Scientist: The target is a HicA family toxin from a Deinococcus type II toxin-antitoxin system. The site spans helical surfaces and nearby loops, including the C-terminal tail.

The target sequence: MNRKAKLIAELLAFPTSMDFSDVQRVLEQHGFELRKVSGSHAIFTDGHLTLSIPTISGRVVKRTYLIQIAQALGLGGENE

The starting binder, a nanobody: EVQLVESGGGLVQAGGSLRLSCVASGIGASLYGMAWYRQPPGNERDWVATIFGSETAYADSVKGRFTVSRDNAKNTLYLQMNSLEPEDTATYYCWDILQDIWGQGTLVTVSS

Co-folded model of the target and the binder:
């Protein structure tokens, strides 16, 4: 299994937290770019959506935001 | 409030198969984001598989052997477990990710 698929599997396990670097790679794999870091928030965009992702000390992203990221990336279905 | 009830666990010989079920009930019950976790005897709860919308994901240790699926008409989540190994022995739990609700678990024992 390649690293891209392993990162998606890690995200979809919805752990209590995930390293920011791994979250960044998942977002970049889906066309998002890191625009800036504003305080504890990392700002990403793909040209259509802008995501403001809270971090803890720039190191980890907590589960509640991992769920929001999965939804924003369209990893879940619609209307189910 | 949502309730989850697992079933289908039991004793099976290595190489065998089992299908676990997790029935969701109650107001607001949905199978949009569901996962299976397992707790081997004396160990921590480990992730097994997730179904999130149309996406599925599996732990490396079960990939190719286990399949997660759901039947929305029956509000039932399934875990098809094939080519079972003794290390698959555990209590299996279903988890409603969005509601943060767990079932009570179903025991699977795989004998060598």
């Amino acid at each position: 299994m390649n690293r891209k698929a392993k990162l998606i599997a890690e995200l979809l396990a919805f752990p209590t937290s995930m390293d920011f670097s791994d979250v960044q790679r998942v977002l970049e794999q889906h066309g998002f770019e890191l625009r800036k870091v504003s305080g504890s928030h990392a700002i990403f965009t793909d040209g259509h959506l802008t995501l403001s992702i809270p971090t803890i000390s720039g190191r980890v992203v907590k589960r509640t935001y991992l769920i929001q990221i999965a939804q924003a990336l369209g990893l879940g279905g619609e209307n189910e | 409030e949502v309730q989850l009830v697992e079933s289908g666990g039991g004793l099976v010989q290595a190489g065998g198969s089992l299908r676990l079920s997790c029935v969701a009930s109650g107001i607001g019950a949905s199978l949009y984001g569901m996962a299976w976790y397992r707790q081997p005897p004396g160990n921590e709860r480990d992730w097994v598989a997730t179904i999130f919308g149309s996406e599925t994901a599996y732990a490396d240790s079960v990939k190719g052997r286990f399949t997660v699926s759901r039947d929305n008409a029956k509000n039932t989540l399934y875990l098809q477990m094939n080519s079972l190994e003794p290390e698959d022995t555990a209590t299996y739990y279903c988890w409603d990710i969005l509601q943060d609700i767990w079932g009570q678990g179903t025991l699977v024992t795989v004998s060598s």

Colleague: All structures and binding outcomes here come from computation, not measurement. Numbering runs sequentially along each chain, without an antibody scheme.

Scientist: What happens on changing binder threonine 50 to valine? This CDR2 residue rests against target Leu12 and hydrogen-bonds to its backbone.

Colleague: That is expected to hurt badly, and the mutant cannot be placed reliably on the target. Valine has a similar shape but no hydroxyl, so the hydrogen bond probably matters.

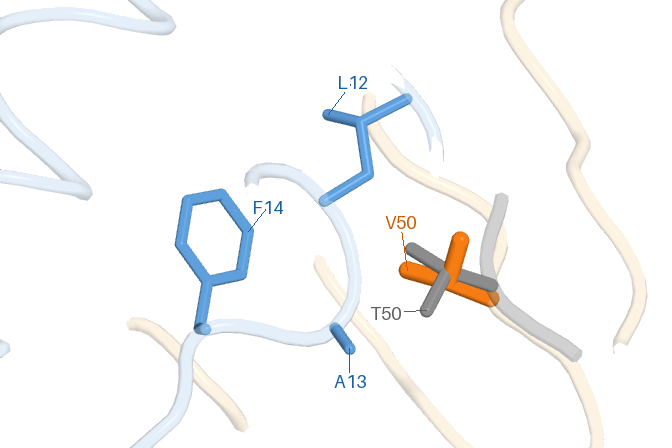
Threonine 50 to valine, with the old side chain gray, the new one orange, and target Leu12, Ala13 and Phe14 blue. Each close-up shows one of several predicted models, with close polar atoms joined by dashes; some don't hold up in repeat predictions, and the text doesn't count them.

Scientist: And tyrosine 58 to asparagine, also in CDR2? The tyrosine only grazes target Ala9.

Colleague: Predicted binding is about unchanged. Asn58 makes no lasting contact, suggesting the ring contributes little. The starting design remains the running best.

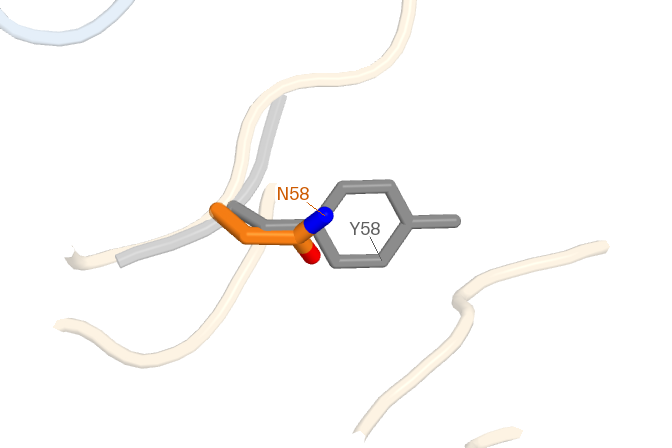
Tyrosine 58 to asparagine, with no target residue near enough to draw.

Scientist: In CDR3, what about leucine 98 to histidine? The leucine brushes target Ile67 and Gln71.

Colleague: It is expected to make little difference, and is not kept. Histidine brushes the same residues, so it seems an adequate substitute at this edge.

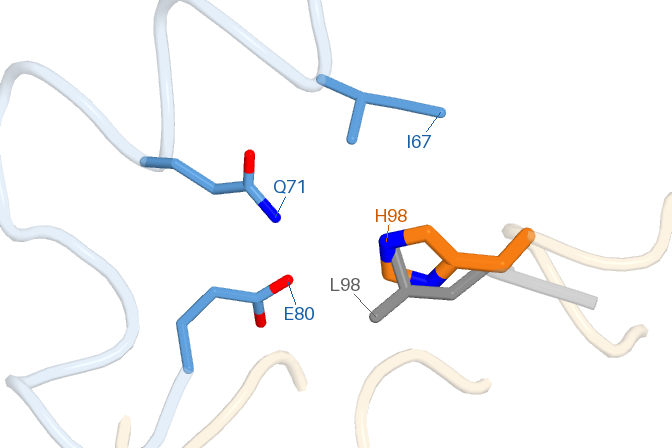
Leucine 98 to histidine, near target Ile67, Gln71 and Glu80.

Scientist: How about phenylalanine 52 to histidine? This CDR2 ring sits among target Leu12, Phe14, Ala70, Gln71 and Leu75.

Colleague: The edit is expected to hurt greatly, and no dependable binding arrangement emerges. A smaller, polar ring probably suits this largely hydrophobic patch poorly.

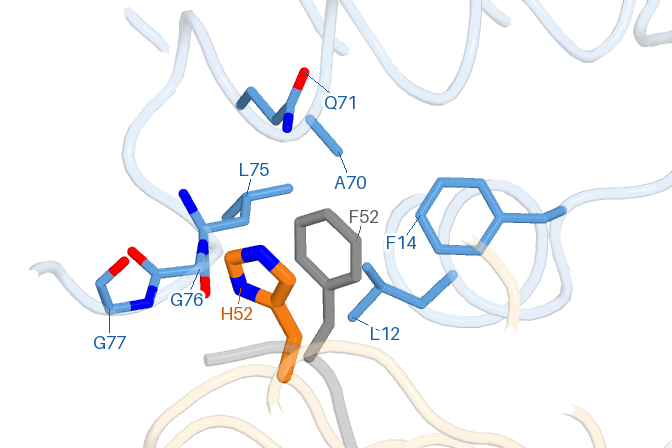
Phenylalanine 52 to histidine, overlaid on the earlier pose beside target Leu12, Phe14, Ala70 and Leu75.

Scientist: Next door, what of glycine 53 to proline? The glycine lightly touches target Gly76.

Colleague: It is expected to hurt severely, leaving the binder's placement uncertain. Proline adds bulk and restricts the backbone, either of which could distort CDR2.

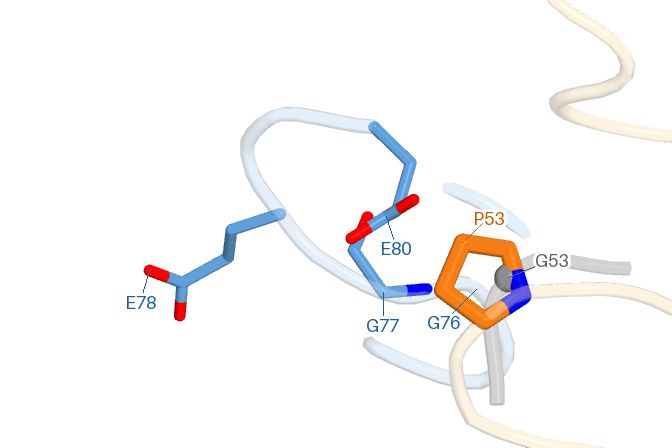
Glycine 53 to proline, overlaid on the earlier pose near target Gly76, Gly77 and Glu78.

Scientist: What about serine 30 to asparagine in CDR1? The serine has no consistent target contact.

Colleague: The predicted effect is neutral. Asparagine finds no steady partner either, presumably because the position lies outside the interface.

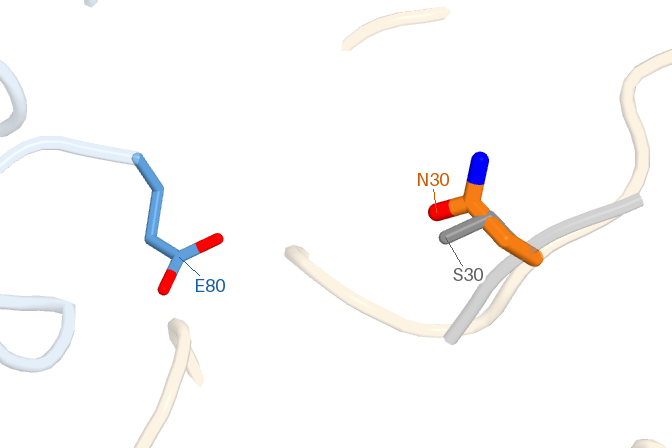
Serine 30 to asparagine, with target Glu80.

Scientist: Suppose a mutant combines phenylalanine 52 to proline with glycine 53 to glutamate. The originals meet the target's hydrophobic patch and Gly76, respectively.

Colleague: Together they are expected to hurt a great deal, and no trustworthy complex results. Losing the ring and reshaping the loop could both contribute, but this mutant cannot separate them.

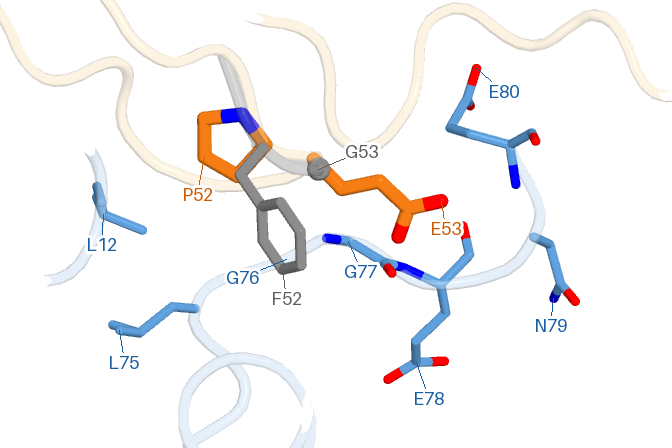
Phenylalanine 52 to proline and glycine 53 to glutamate, overlaid on the earlier pose near target Leu12, Leu75 and Gly76.

Scientist: And serine 30 to threonine, back at that CDR1 position without a steady contact?

Colleague: Essentially no change is expected. Threonine also fails to engage the target, which fits a peripheral position. The running best is still the starting design.

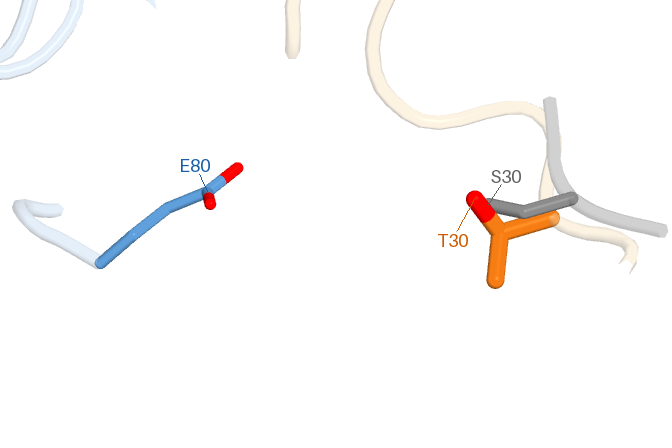
Serine 30 to threonine, with target Glu80.

Scientist: Also in CDR1, how does tyrosine 32 to phenylalanine fare? The tyrosine lies against target Gly76.

Colleague: It is expected to help, and this mutant becomes the running best. Phe32 contacts target Asn79, while binder Ser54 gains a hydrogen bond to the backbone of target Gly76. Removing the hydroxyl may let the tail settle more favorably against CDR2.

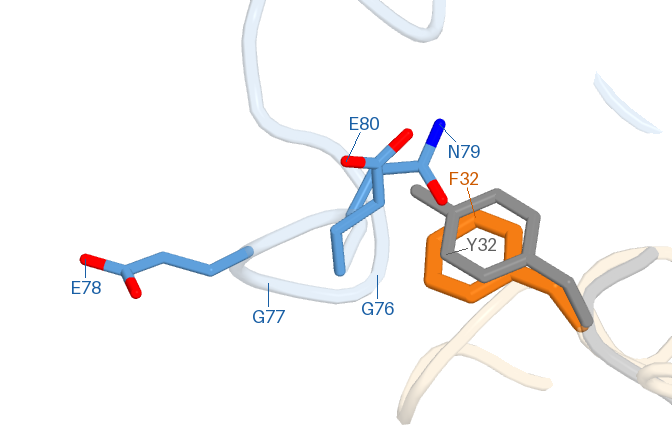
Tyrosine 32 to phenylalanine, beside target Gly76 through Glu80.

Scientist: On that background, what about phenylalanine 52 to isoleucine, at the patch around target Leu12 and Phe14?

Colleague: That is expected to hurt sharply, with no convincing fit to the target. Isoleucine is hydrophobic too, so the ring's size and flat shape probably count.

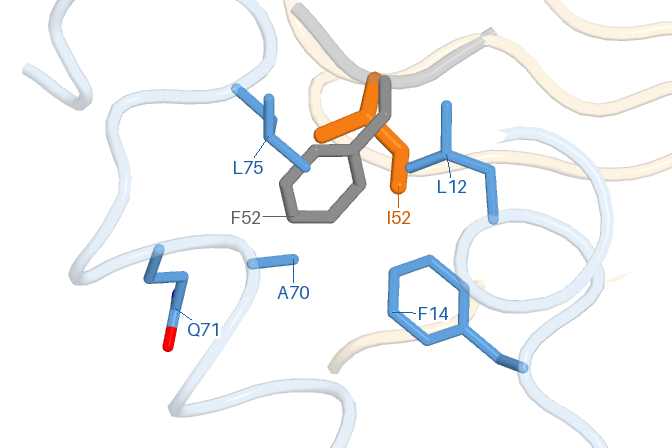
Phenylalanine 52 to isoleucine, overlaid on the earlier pose among target Leu12, Phe14, Ala70, Gln71 and Leu75.

Scientist: Consider glutamate 55 to threonine in CDR2 with isoleucine 97 to valine in CDR3. The glutamate now touches target Gly76, and the isoleucine meets target Phe14 and Ile67.

Colleague: The pair is expected to help, and both edits join the running best. Thr55 hydrogen-bonds to the backbone of target Leu75, Val97 keeps the isoleucine's partners, and binder Phe52 trades target Leu75 for Gly76. The new hydrogen bond is a plausible reason, though neither edit is tested alone.

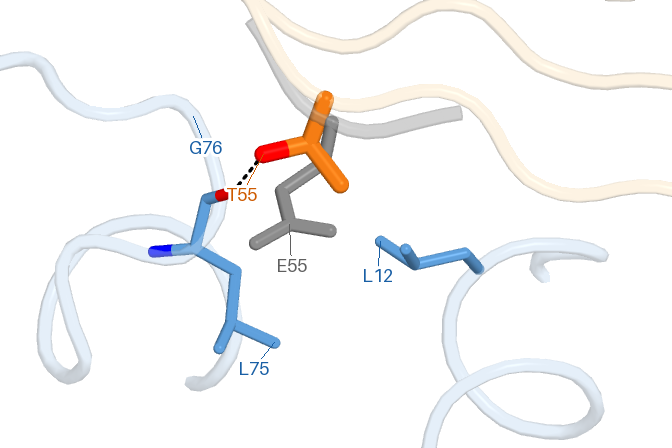
Glutamate 55 to threonine, near target Leu12, Leu75 and Gly76.

Scientist: What about serine 54 to arginine? This CDR2 serine hydrogen-bonds to the backbone of target Gly76 through both its own backbone and its side chain.

Colleague: Arginine is expected to help, and is carried forward. The backbone pairing with Gly76 stays, while the side chain now bonds to the backbone of target Gly77. Its length and hydrogen-bond donors may suit the tail, as may its positive charge near the target's glutamates, although it forms no predicted salt bridge.

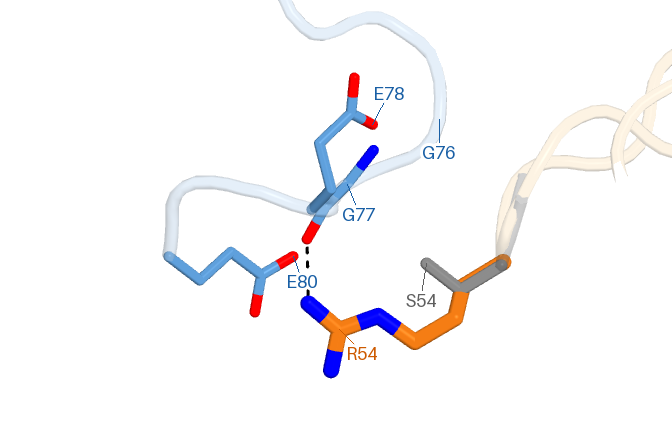
Serine 54 to arginine, beside target Gly76, Gly77, Glu78 and Glu80.

Scientist: And binder threonine 55 to isoleucine, where the threonine bonds to the backbone of target Leu75?

Colleague: This is expected to hurt heavily. Isoleucine still touches Leu75 but cannot make that hydrogen bond, suggesting that nonpolar contact is a poor replacement.

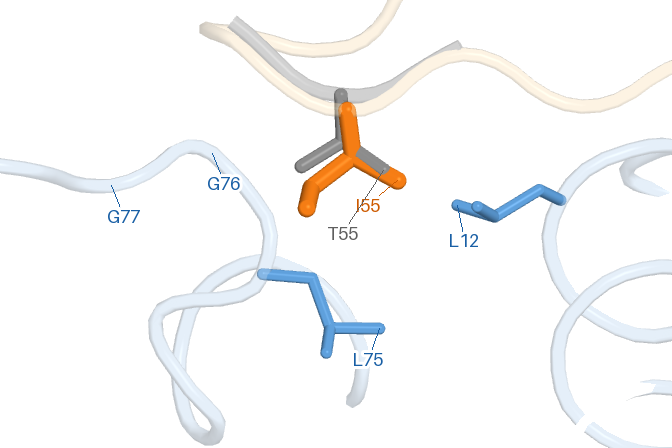
Threonine 55 to isoleucine, near target Leu12, Leu75 and Gly76.

Scientist: How does leucine 98 to threonine do, given that CDR3 leucine's glancing contact with target Ile67 and Gln71?

Colleague: It is expected to hurt. Thr98 skims only Ile67, while binder Phe52 picks up target Gln71. Since histidine is tolerated, threonine's shorter reach or branching may matter more than its polarity, but such faint contacts explain little.

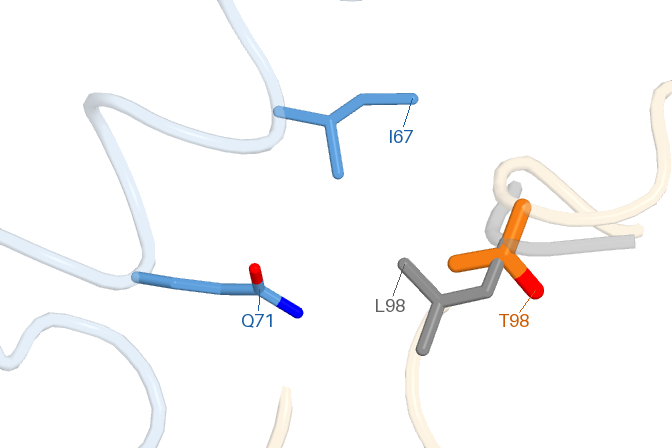
Leucine 98 to threonine, with target Ile67 and Gln71.

Scientist: What if CDR2 takes glycine 53 to alanine together with alanine 57 to leucine? The glycine grazes target Gly76, and Ala57 nestles against target Ala9 and Leu12.

Colleague: The combination is expected to hurt badly, and the binder's position becomes unreliable. Both edits add bulk, so crowding at either spot is possible.

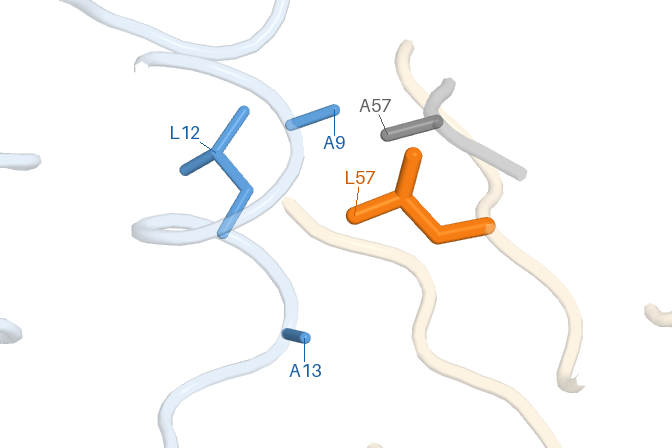
Alanine 57 to leucine, beside target Ala9, Leu12 and Ala13.

Scientist: And binder phenylalanine 52 to valine? In the running best, the ring contacts target Leu12, Phe14, Ala70 and Gly76.

Colleague: Valine is expected to hurt greatly, yielding no well-defined complex. It is probably too small to span the patch.

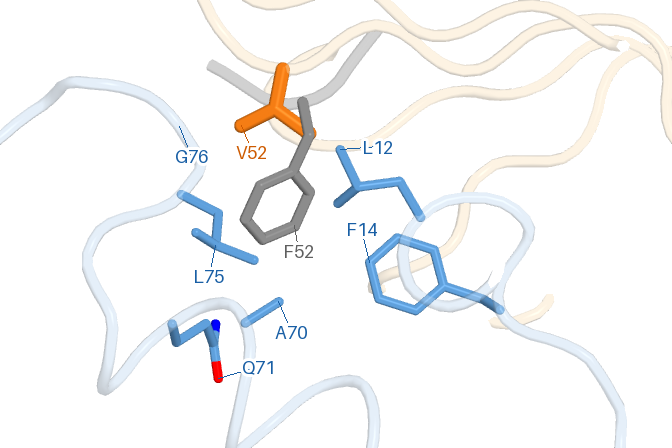
Phenylalanine 52 to valine, overlaid on the earlier pose among target Leu12, Phe14, Ala70 and Gly76.

Scientist: What of binder threonine 55 to tyrosine, at the hydrogen bond to the backbone of target Leu75?

Colleague: That is expected to hurt severely. Tyr55 leans on Leu75 without the bond, and binder Arg54 loses its backbone pairing with target Gly76. Taken with the isoleucine mutant, this suggests a need for a hydroxyl on a short side chain.

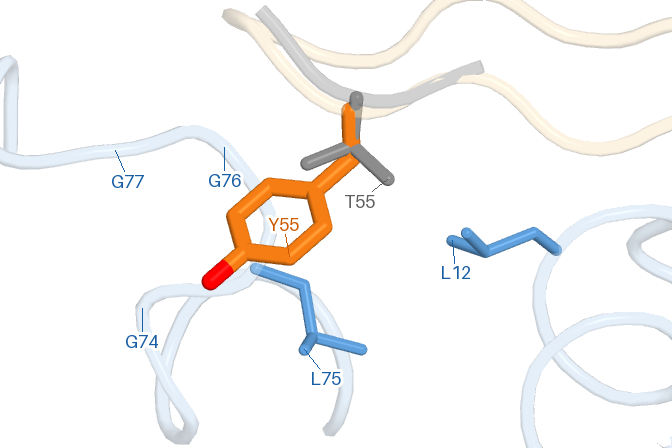
Threonine 55 to tyrosine, near target Leu12 and Gly74 through Gly77.

Scientist: What does binder glycine 53 to alanine do alone, at its light contact with target Gly76?

Colleague: Even alone, it is expected to hurt a great deal. Ala53 presses against Gly76, while binder Phe52 loses target Leu12 and Gly76 and gains Gln71. The added methyl seems to disturb the loop's fit. That could also account for the earlier double mutant, leaving the effect of leucine at binder position 57 unknown.

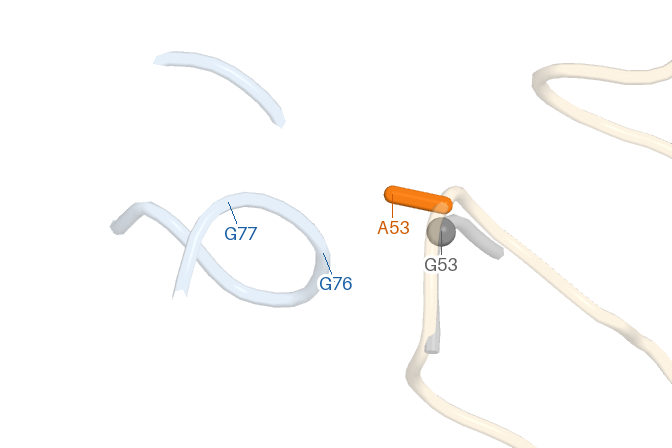
Glycine 53 to alanine, beside target Gly76 and Gly77.

Scientist: How about arginine 54 to asparagine with tryptophan 95 to aspartate? The CDR2 arginine bonds to target Gly76 and Gly77, and the CDR3 tryptophan lies against target Phe14 and Arg63.

Colleague: This mutant is expected to hurt sharply. Asn54 keeps the backbone pairing with Gly76 but loses Gly77. Asp95 forms a salt bridge with Arg63 but gives up Phe14. Binder Trp47 also loses target Ala9, and binder Phe52 gains target Gln71. The salt bridge apparently cannot repay the losses, though neither edit can be singled out.

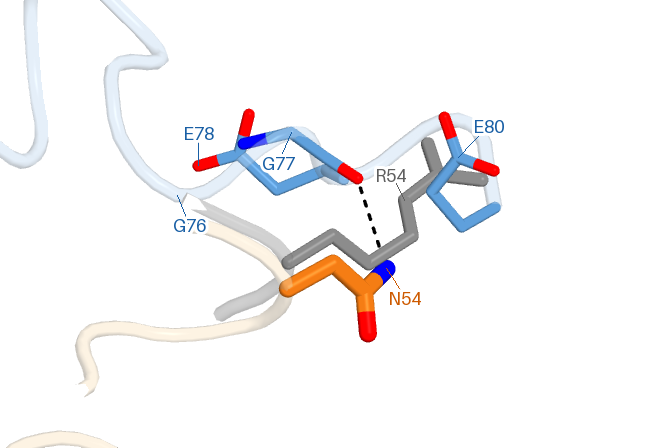
Arginine 54 to asparagine, near target Gly76, Gly77, Glu78 and Glu80.

Scientist: Which design comes out best overall?

Colleague: The one carrying tyrosine 32 to phenylalanine, serine 54 to arginine, glutamate 55 to threonine and isoleucine 97 to valine. Its predicted binding is far better than the starting design's, and its interface is modelled with confidence.

Its sequence: EVQLVESGGGLVQAGGSLRLSCVASGIGASLFGMAWYRQPPGNERDWVATIFGRTTAYADSVKGRFTVSRDNAKNTLYLQMNSLEPEDTATYYCWDVLQDIWGQGTLVTVSS

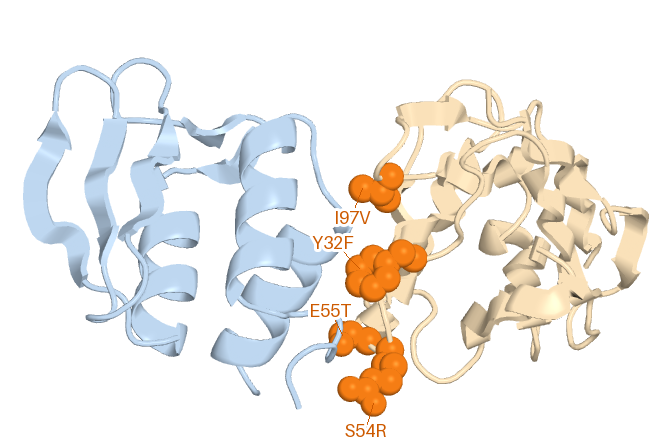
The whole final complex, with the target pale blue, the binder pale orange and the side chains that differ from the start as orange spheres.

Scientist: So what does this target want from a binder?

Colleague: The predictions favor hydrophobic cover around target Leu12 and Phe14, combined with hydrogen bonds to exposed target backbone. Binder Phe52 is central to that cover, accompanied by Trp47, Ala57, Trp95 and Val97. For the hydrogen bonds, they favor short hydroxyl-bearing side chains at binder Thr50 and Thr55, reaching target Leu12 and Leu75, and a long donor at binder Arg54, reaching target Gly77. Beside the tail, they prefer glycine at binder position 53 and phenylalanine over tyrosine at 32.

In the final model, framework Tyr37 also bonds to the backbone of target Ala13, and framework Asp60 forms a salt bridge with target Lys6, though no mutant tests either.

On the binder, the predictions argue against replacing Phe52 with smaller or polar residues, enlarging Gly53, swapping Thr50 or Thr55 for nonpolar or bulky side chains, putting threonine at 98, or giving up Arg54 and Trp95 together. Positions 30 and 58 appear tolerant, with no predicted gain from the edits tried.